User: The target is a thermonuclease family protein from Paenibacillus, possibly just one domain of it: MRLILIDTPEMSPEEPFGPEASTFTRKLLQGKQVTLEFDQSERDRYGRLLAYAYIGEEMVNELLLEKGLARVAVFPPDVKYEERFRDVERKARAAGIGIWSLE

The starting binder is this nanobody: EVQLQASGGGLVQPGGSLRLSCAASGIDVSEYDMSWYRQAPGKQREVVATIFPGGVTFYQDSVEGRFTISRDMAKNTVYLQMNSLKPEDTAVYFCNAESPYEPGIEYWGQGTQVTVSS

Structure prediction before any mutation:
């Protein structure tokens, strides 16, 4: 599964905050039921599901941006929440959170 | 030798506050994923909060907004400030340090009891 409109730091080759993003996501999702919302595309060219992921009412894609553990990455036509996500990213960047603490 | 010494537990009324401390030796709290876990009677141990080397925090849904994890680098100590405590927060609380890069490398402190009751 790939989360729409975001790009998380890589573990290999290692980027800053790659381990944090990975562990945060694992702890967030562990033992939880995840609900998927699709945009225009259902799968990418590798057959991975393209989704907005939820735990209850909380969207995982947006939470990762809020914590500074992801950046907005836009790939049309899957742009349903682009402006909302850019606003969240802008707030995290202004607060110097996560990835943005390196600026 | 790595040691994690948890303290600060106690008996408190609903709505009250407690601050847990985890004093570390043998590791640098800034280089590890530092977590508080809790275990209530008859339940499995669960993560409550984590502070990562980069300063990002994770909270379990049931405690977000009420609990704050923090650290003091000069004292090599991690804290859990627990506000607006509820009976369901009653548990033994454990400090944990986990390597961000080497799976299976982790350390546990002894538990400290938190009891929230009238």
């Amino acid at each position: 599964m790939r989360l729409i409109l975001i790009d998380t730091p890589e573990m290999s080759p290692e980027e800053p905050f790659g381990p944090e993003a990975s562990t945060f996501t694992r702890k967030l999702l562990q033992g939880k039921q995840v609900t998927l919302e699709f945009d225009q595309s259902e799968r990418d060219r590798y057959g991975r599901l393209l989704a907005y992921a939820y735990i209850g009412e909380e969207m995982v894609n947006e939470l990762l941006l809020e914590k500074g553990l992801a950046r907005v990455a836009v790939f049309p036509p899957d742009v349903k929440y682009e402006e909302r996500f850019r606003d969240v990213e802008r707030k995290a960047r202004a607060a110097g959170i996560g990835i943005w603490s390196l600026e | 030798e790595v040691q994690l010494q948890a303290s600060g537990g106690g008996l408190v009324q609903p709505g009250g506050s407690l601050r847990l401390s985890c004093a570390a030796s043998g590791i640098d709290v800034s280089e590890y994923d530092m977590s508080w876990y809790r275990q209530a009677p008859g339940k499995q141990r669960e993560v409550v909060a984590t502070i990562f080397p980069g300063g990002v925090t994770f909270y379990q849904d049931s405690v977000e907004g009420r609990f704050t994890i923090s650290r003091d680098m000069a004292k090599n100590t991690v804290y859990l400030q627990m506000n607006s405590l509820k009976p369901e927060d009653t548990a033994v609380y454990f400090c944990n340090a986990e390597s961000p890069y080497e799976p299976g490398i982790e350390y546990w402190g002894q538990g400290t009891q938190v009891t929230v009751s009238s």

How does it sit on the target?

Expert: The structures and binding effects described here all come from computation, not measurement. Residues are numbered sequentially along each chain, not by an antibody scheme.

The nanobody lies against a mostly helical surface. In CDR2, Phe52 packs on the target's Glu20, Thr23 and Phe24, Val56 on Lys67 and Leu69, and Phe58 on Phe24, Lys27 and Leu28. The target's Lys27 also hydrogen-bonds to the binder's Ser35 and Thr50 and rests against Val47. In CDR3, Glu98 forms a salt bridge with the target's Arg26, while Tyr101 lies on Glu14 and Pro19, hydrogen-bonding to the glutamate. Each mutant is compared with the reference, the best design so far.

User: What does tyrosine in place of the binder's Thr57 do?

Expert: It is predicted to be harmful. This CDR2 threonine hydrogen-bonds to the target's Lys67 through its backbone. Tyrosine has the same backbone, so its bulk may disturb the loop, but the mutant has no reliable pose to confirm that.

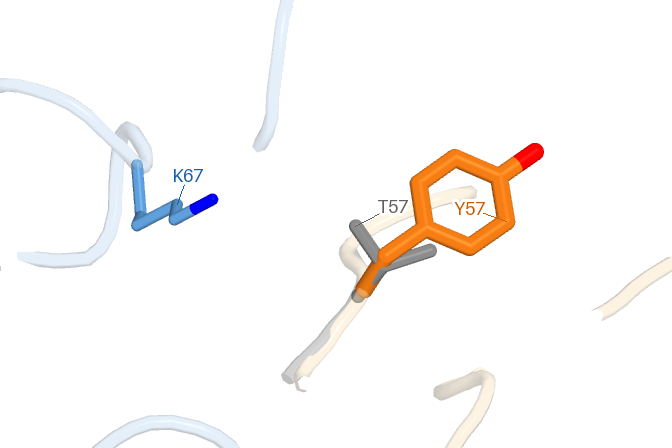
Tyrosine in place of Thr57 near the target's Lys67, with the old side chain gray, the new one orange and target residues blue. Dashes in these pictures mark polar contacts in a single prediction; the text counts only contacts that most of the models share.

User: And serine in place of Gly104?

Expert: That is a predicted gain, and the mutant becomes the reference. Neither residue at this CDR3 position keeps a steady contact with the target, so contacts don't explain it. Serine may make the loop less flexible.

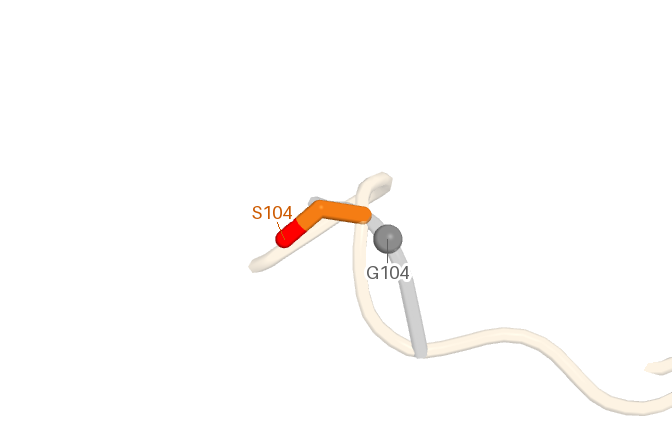
Serine in place of Gly104, with no target residue near enough to draw.

User: What about arginine in place of Thr50, tryptophan in place of Phe58 and isoleucine in place of Tyr101?

Expert: Together they bring a large predicted loss, with no dependable pose. The mutant gives up the hydroxyls that bond to the target's Lys27 and Glu14, and it puts a positive charge and a bigger ring near that lysine. Any of these could be responsible.

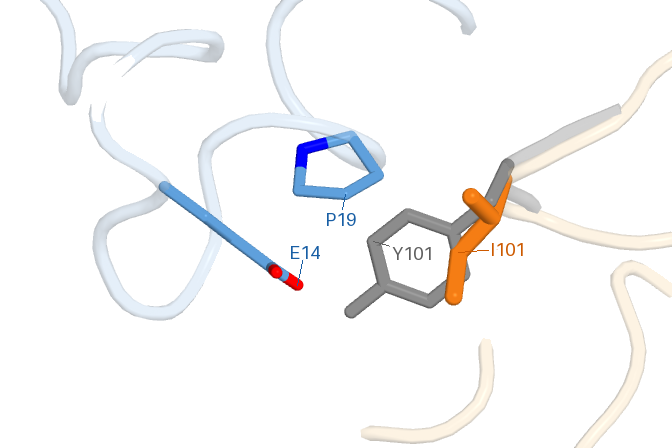
Isoleucine in place of Tyr101, overlaid on the earlier pose beside the target's Glu14 and Pro19.

User: Suppose the only mutation is leucine in place of Phe58.

Expert: The mutant is predicted to bind much more weakly and cannot be placed with confidence. Leucine is still hydrophobic, but in this arrangement it may not replace the flat ring's packing across the target's Phe24, Lys27 and Leu28.

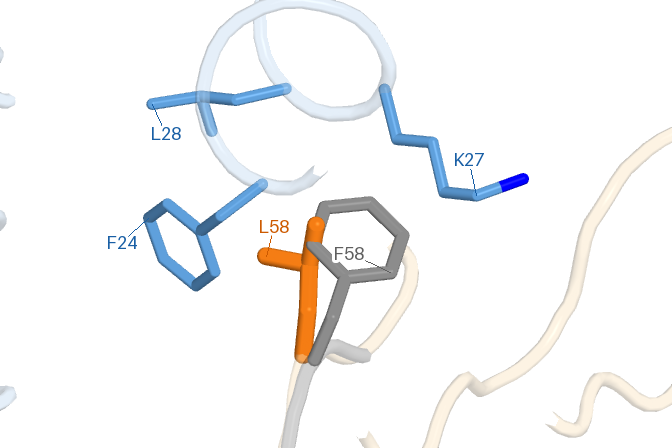
Leucine in place of Phe58, with the target's Phe24, Lys27 and Leu28.

User: How about histidine in place of Phe52 with serine in place of Gly54?

Expert: The pair is predicted to be very harmful, and the pose becomes uncertain. Histidine offers a more polar ring to the target's Glu20, Thr23 and Phe24. Gly54 bonds to that glutamate through its backbone, which serine might distort. The two effects can't be separated.

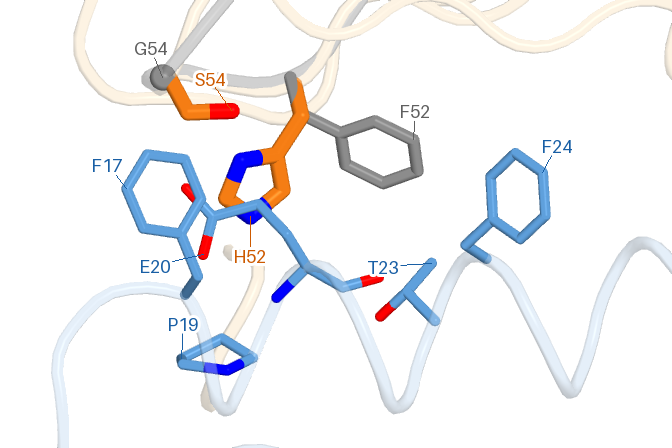
Histidine in place of Phe52 and serine in place of Gly54, overlaid on the earlier pose with the target's Phe17, Pro19, Glu20, Thr23 and Phe24.

User: What happens with aspartate in place of Glu98?

Expert: A large loss is predicted, and no convincing pose emerges. Aspartate keeps the charge but is one carbon shorter, so from this reference's position it may struggle to reach the target's Arg26.

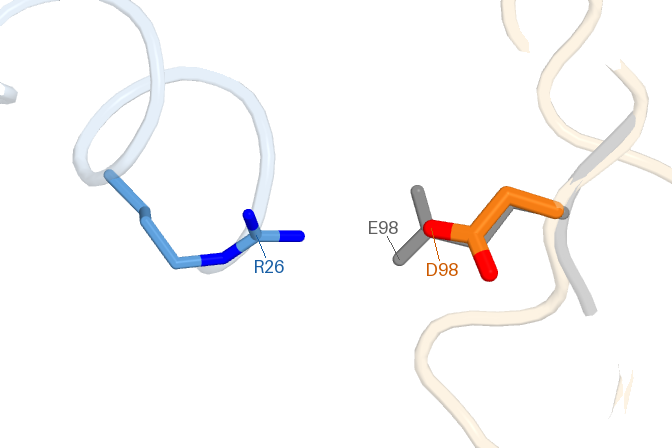
Aspartate in place of Glu98, overlaid on the earlier pose beside the target's Arg26.

User: And asparagine in place of Thr57 with proline in place of Glu98?

Expert: Binding is predicted to be far weaker, with no trustworthy pose. Proline cannot form the salt bridge to the target's Arg26 and constrains the CDR3 backbone. Asparagine alters the residue bonded to Lys67, so either mutation could contribute.

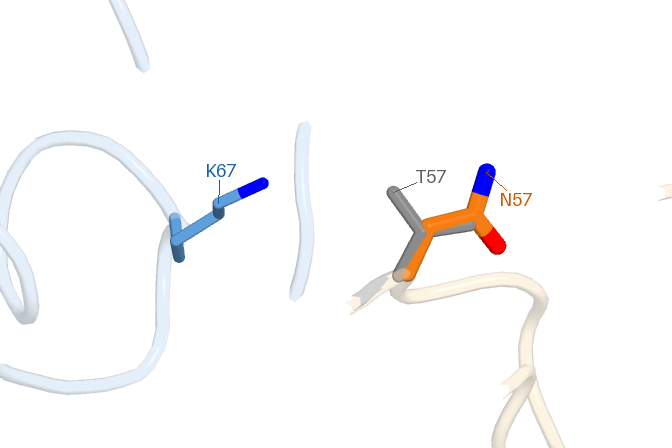
Asparagine in place of Thr57, overlaid on the earlier pose near the target's Lys67.

User: What about valine in place of Phe58?

Expert: It is predicted to be very harmful to this reference, leaving the pose unresolved. As with leucine, a smaller side chain probably covers too little of the target's Phe24, Lys27 and Leu28 in this arrangement.

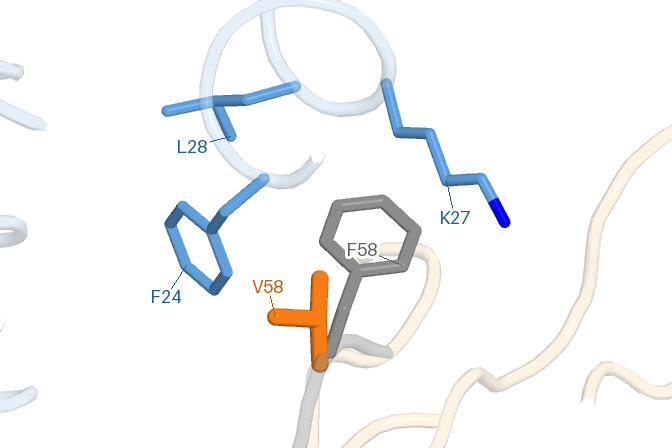
Valine in place of Phe58, overlaid on the earlier pose with the target's Phe24, Lys27 and Leu28.

User: Take histidine in place of Asp33, tryptophan in place of Gly54 and aspartate in place of Phe58.

Expert: The predicted loss is large, and the mutant has no clear placement. Asp33, in CDR1, only grazes the target's Thr23. Likelier causes are a big ring where glycine bonds to Glu20 and a charge facing the hydrophobic Phe24 and Leu28, though neither is isolated.

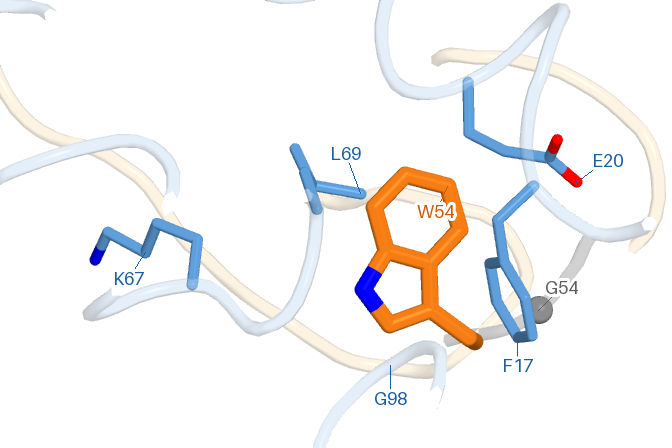
Tryptophan in place of Gly54, with the target's Phe17, Glu20, Lys67, Leu69 and Gly98.

User: What about threonine in place of Asp33, phenylalanine in place of Thr57 and glutamine in place of Glu98?

Expert: This mutant is predicted to bind far more weakly, without a reliable pose. Glutamine lacks the charge that pairs with the target's Arg26, and phenylalanine resembles the unfavorable tyrosine at binder position 57. How the three mutations share the loss is unknown.

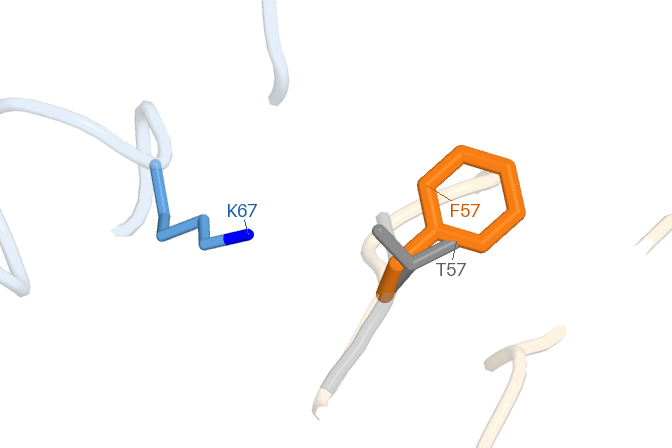
Phenylalanine in place of Thr57, overlaid on the earlier pose near the target's Lys67.

User: And asparagine in place of Asp33, phenylalanine in place of Val56 and isoleucine in place of Thr57?

Expert: The combination is predicted to be helpful and becomes the reference. Where valine packs on the target's Lys67 and Leu69, Phe56 reaches Phe17, Glu20, Leu69 and Gly98. Asn33 still only brushes Thr23, and Ile57 has no steady contact.

The pose also shifts. The target's Lys27 trades its hydrogen bonds with the binder's Ser35 and Thr50 for one with Tyr37. Lys67 now bonds to the binder's Tyr59 backbone, the binder's Gln44 bonds to the backbone of Gly31, and Phe52 leaves the target's Phe24. The new ring is a plausible contributor, but this mutant can't single it out.

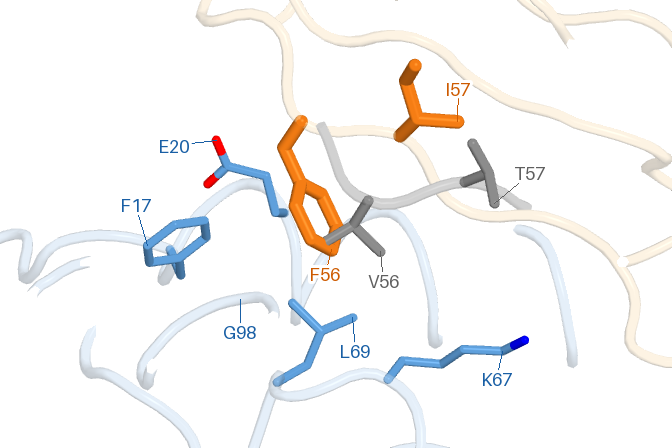
Phenylalanine in place of Val56 and isoleucine in place of Thr57, with the target's Phe17, Glu20, Lys67, Leu69 and Gly98.

User: What does phenylalanine in place of Tyr59 do?

Expert: It is predicted to be harmless, with no real gain, so tyrosine stays. Both residues bond to the target's Lys67 through the backbone, which suggests the hydroxyl matters little.

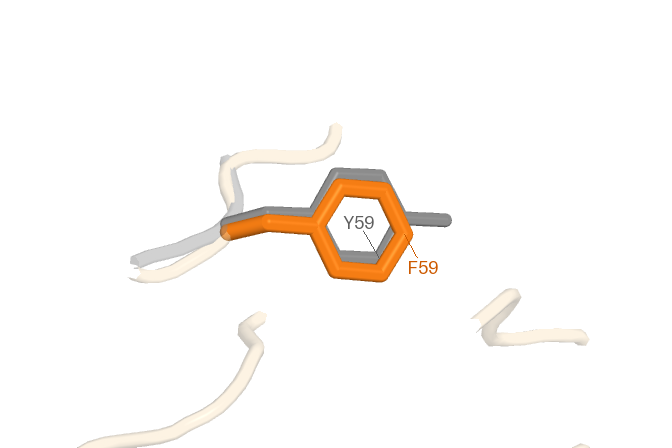
Phenylalanine in place of Tyr59, with no target residue close enough to show.

User: What about aspartate in place of Glu98 on this reference?

Expert: Here the mutant is predicted to bind more tightly, and it is carried forward. In the shifted pose, glutamate forms salt bridges with both Arg26 and Lys27 of the target, and aspartate keeps them. The binder's Ser35 and Asn96 gain hydrogen bonds to Lys27, and its Arg45 gains a backbone hydrogen bond to Lys32. The shorter acid may let the surfaces settle closer. Since the same mutation is a predicted loss earlier, the preferred length seems to depend on the pose.

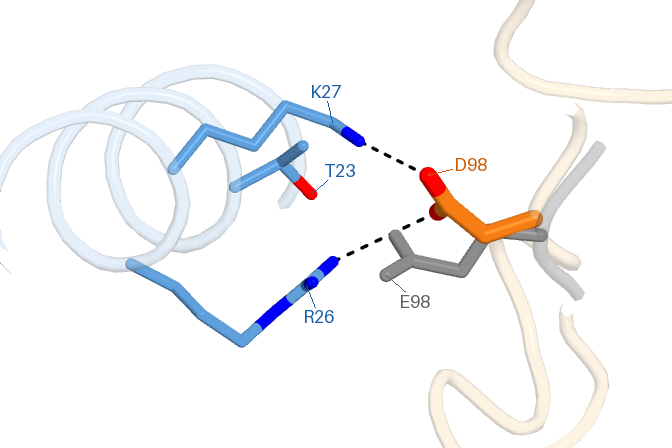
Aspartate in place of Glu98, with the target's Thr23, Arg26 and Lys27.

User: And phenylalanine in place of Asn96?

Expert: That is a large predicted loss, with no credible pose. The ring cannot take over this CDR3 asparagine's hydrogen bond to the target's Lys27, and it may crowd the lysine's other polar partners.

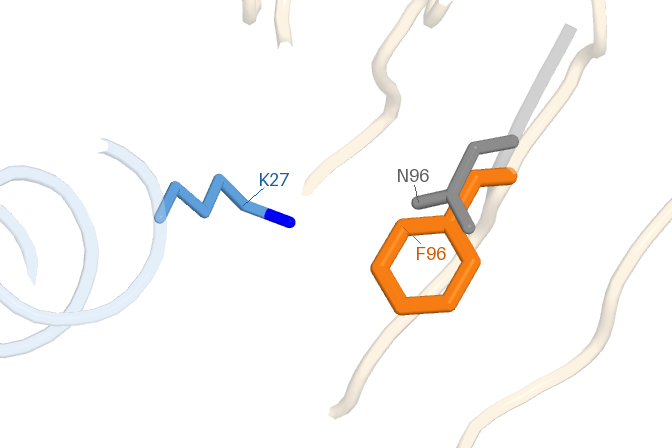
Phenylalanine in place of Asn96, beside the target's Lys27.

User: What happens with valine in place of Phe56?

Expert: The reversion is predicted to be very harmful. Valine touches the target's Phe17 and Glu20 but misses Leu69 and Gly98. The binder's Phe58 picks up Glu20 and Leu69, apparently without compensating, and Arg45 loses its bond to the target's Lys32. With only one mutation, this shows how much the reference depends on Phe56.

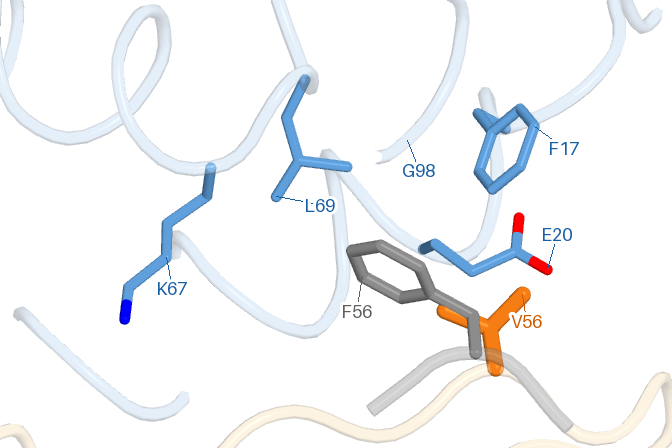
Valine in place of Phe56, with the target's Phe17, Glu20, Lys67, Leu69 and Gly98.

User: And isoleucine in place of Phe56?

Expert: Much weaker binding is predicted. Isoleucine also misses the target's Leu69 and Gly98, and the binder's Phe58 makes the same new contacts, while Gln44 loses its bond to the target's Gly31. Hydrophobicity without the ring's reach appears insufficient.

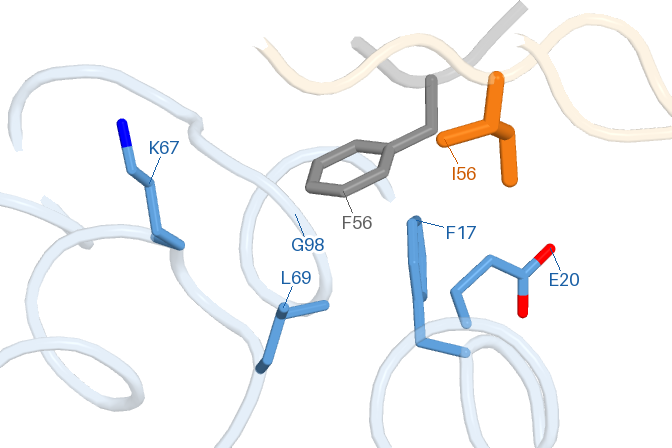
Isoleucine in place of Phe56, with the target's Phe17, Glu20, Lys67, Leu69 and Gly98.

User: What about valine in place of Phe58 with aspartate in place of Ser99?

Expert: The pair gives a large predicted gain and becomes the reference. By this stage Phe58 packs only on the target's Phe24, and valine keeps that contact, which may be why it is tolerated now. Neither serine nor aspartate at binder position 99 contacts the target steadily, though an acid might favor the nearby positive charges from a distance. The contacts don't account for the gain, and neither mutation can be credited alone.

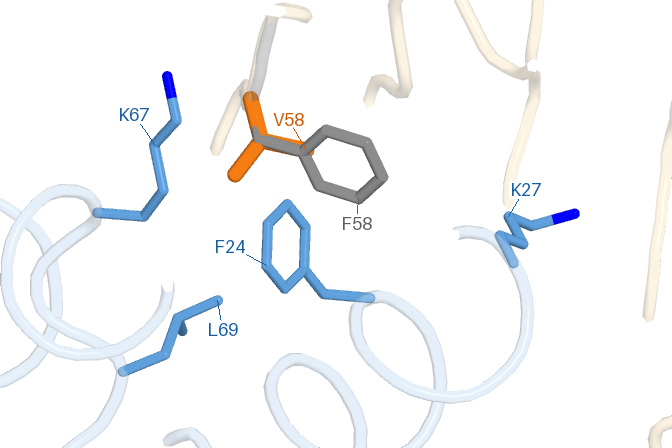
Valine in place of Phe58, with the target's Phe24, Lys27, Lys67 and Leu69.

User: What does glycine in place of Thr50 do?

Expert: It is predicted to be very harmful. Threonine makes only a glancing contact with the target's Lys27, yet with glycine both Tyr37 and Asn96 of the binder lose their hydrogen bonds to that lysine. Threonine probably helps hold this network in shape.

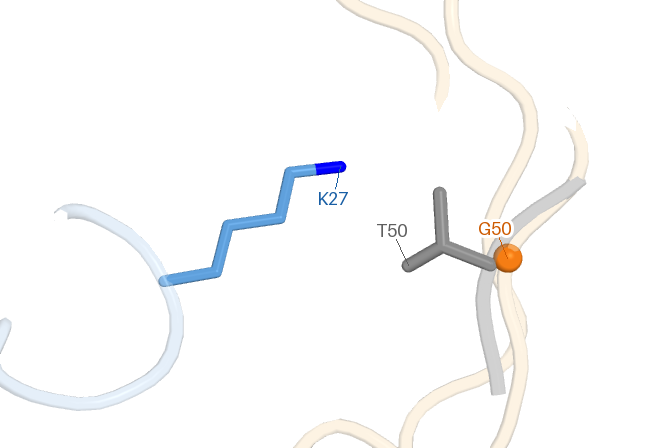
Glycine in place of Thr50, near the target's Lys27.

User: And tryptophan in place of Phe56?

Expert: The mutant is predicted to bind far more weakly. Tryptophan packs on the same target residues, Phe17, Glu20, Leu69 and Gly98. The binder's Val58 even gains contact with Lys67, and its Glu64 no longer sits close to the target's like-charged Glu66. These changes don't explain the loss, although the larger ring may fit less well.

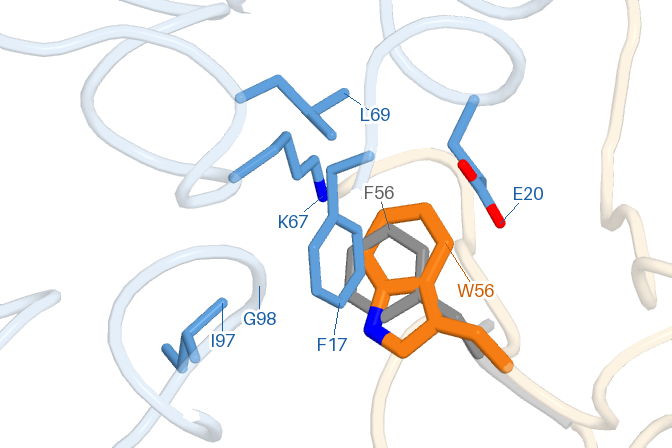
Tryptophan in place of Phe56, with the target's Phe17, Glu20, Lys67, Leu69, Ile97 and Gly98.

User: Which design comes out best, and what does this target want from a binder?

Expert: The best carries Asn33, Phe56, Ile57, Val58, Asp98, Asp99 and Ser104. Its modelled interface is confident, and it is predicted to bind far more tightly than the starting design.

Its sequence is: EVQLQASGGGLVQPGGSLRLSCAASGIDVSEYNMSWYRQAPGKQREVVATIFPGGFIVYQDSVEGRFTISRDMAKNTVYLQMNSLKPEDTAVYFCNADDPYEPSIEYWGQGTQVTVSS

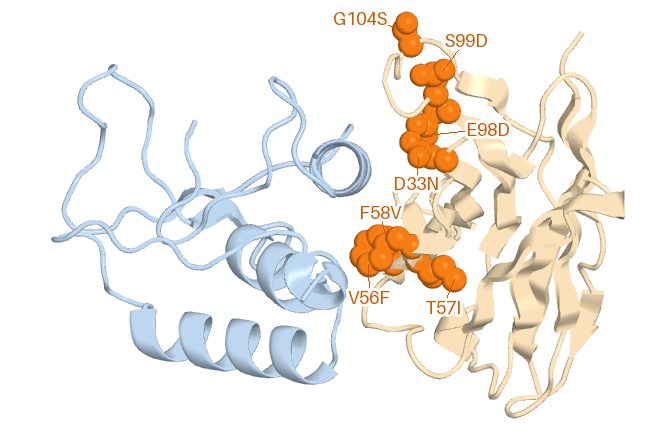
The whole final complex, with the target pale blue, the binder pale orange and side chains that differ from the start as orange spheres.

The predictions favor phenylalanine at binder position 56, against the target's Phe17, Glu20, Leu69 and Gly98. Valine and isoleucine seem too short there, and tryptophan perhaps too large. They also favor an acid at binder position 98, aspartate in the final pose, to pair with the target's Arg26 and Lys27. That lysine suits polar partners such as the binder's Tyr37 and Asn96, apparently supported by Thr50.

Around this core, the binder's Phe52 covers Glu20 and Thr23, Val58 meets Phe24, and Tyr101 lies on Glu14 and Pro19. The target's Lys67 bonds to the backbone at binder position 59, where either tyrosine or phenylalanine serves. It also forms salt bridges with the binder's Asp61 and Glu64, though both sit near target acids.

The predictions argue against a bulky ring at binder position 96, glycine at 50 and, at least in the starting pose, tyrosine at 57. They favor smaller residues at 58 and 98 only in later designs, with 58 changed alongside 99, so a mutation is worth reassessing whenever the pose shifts.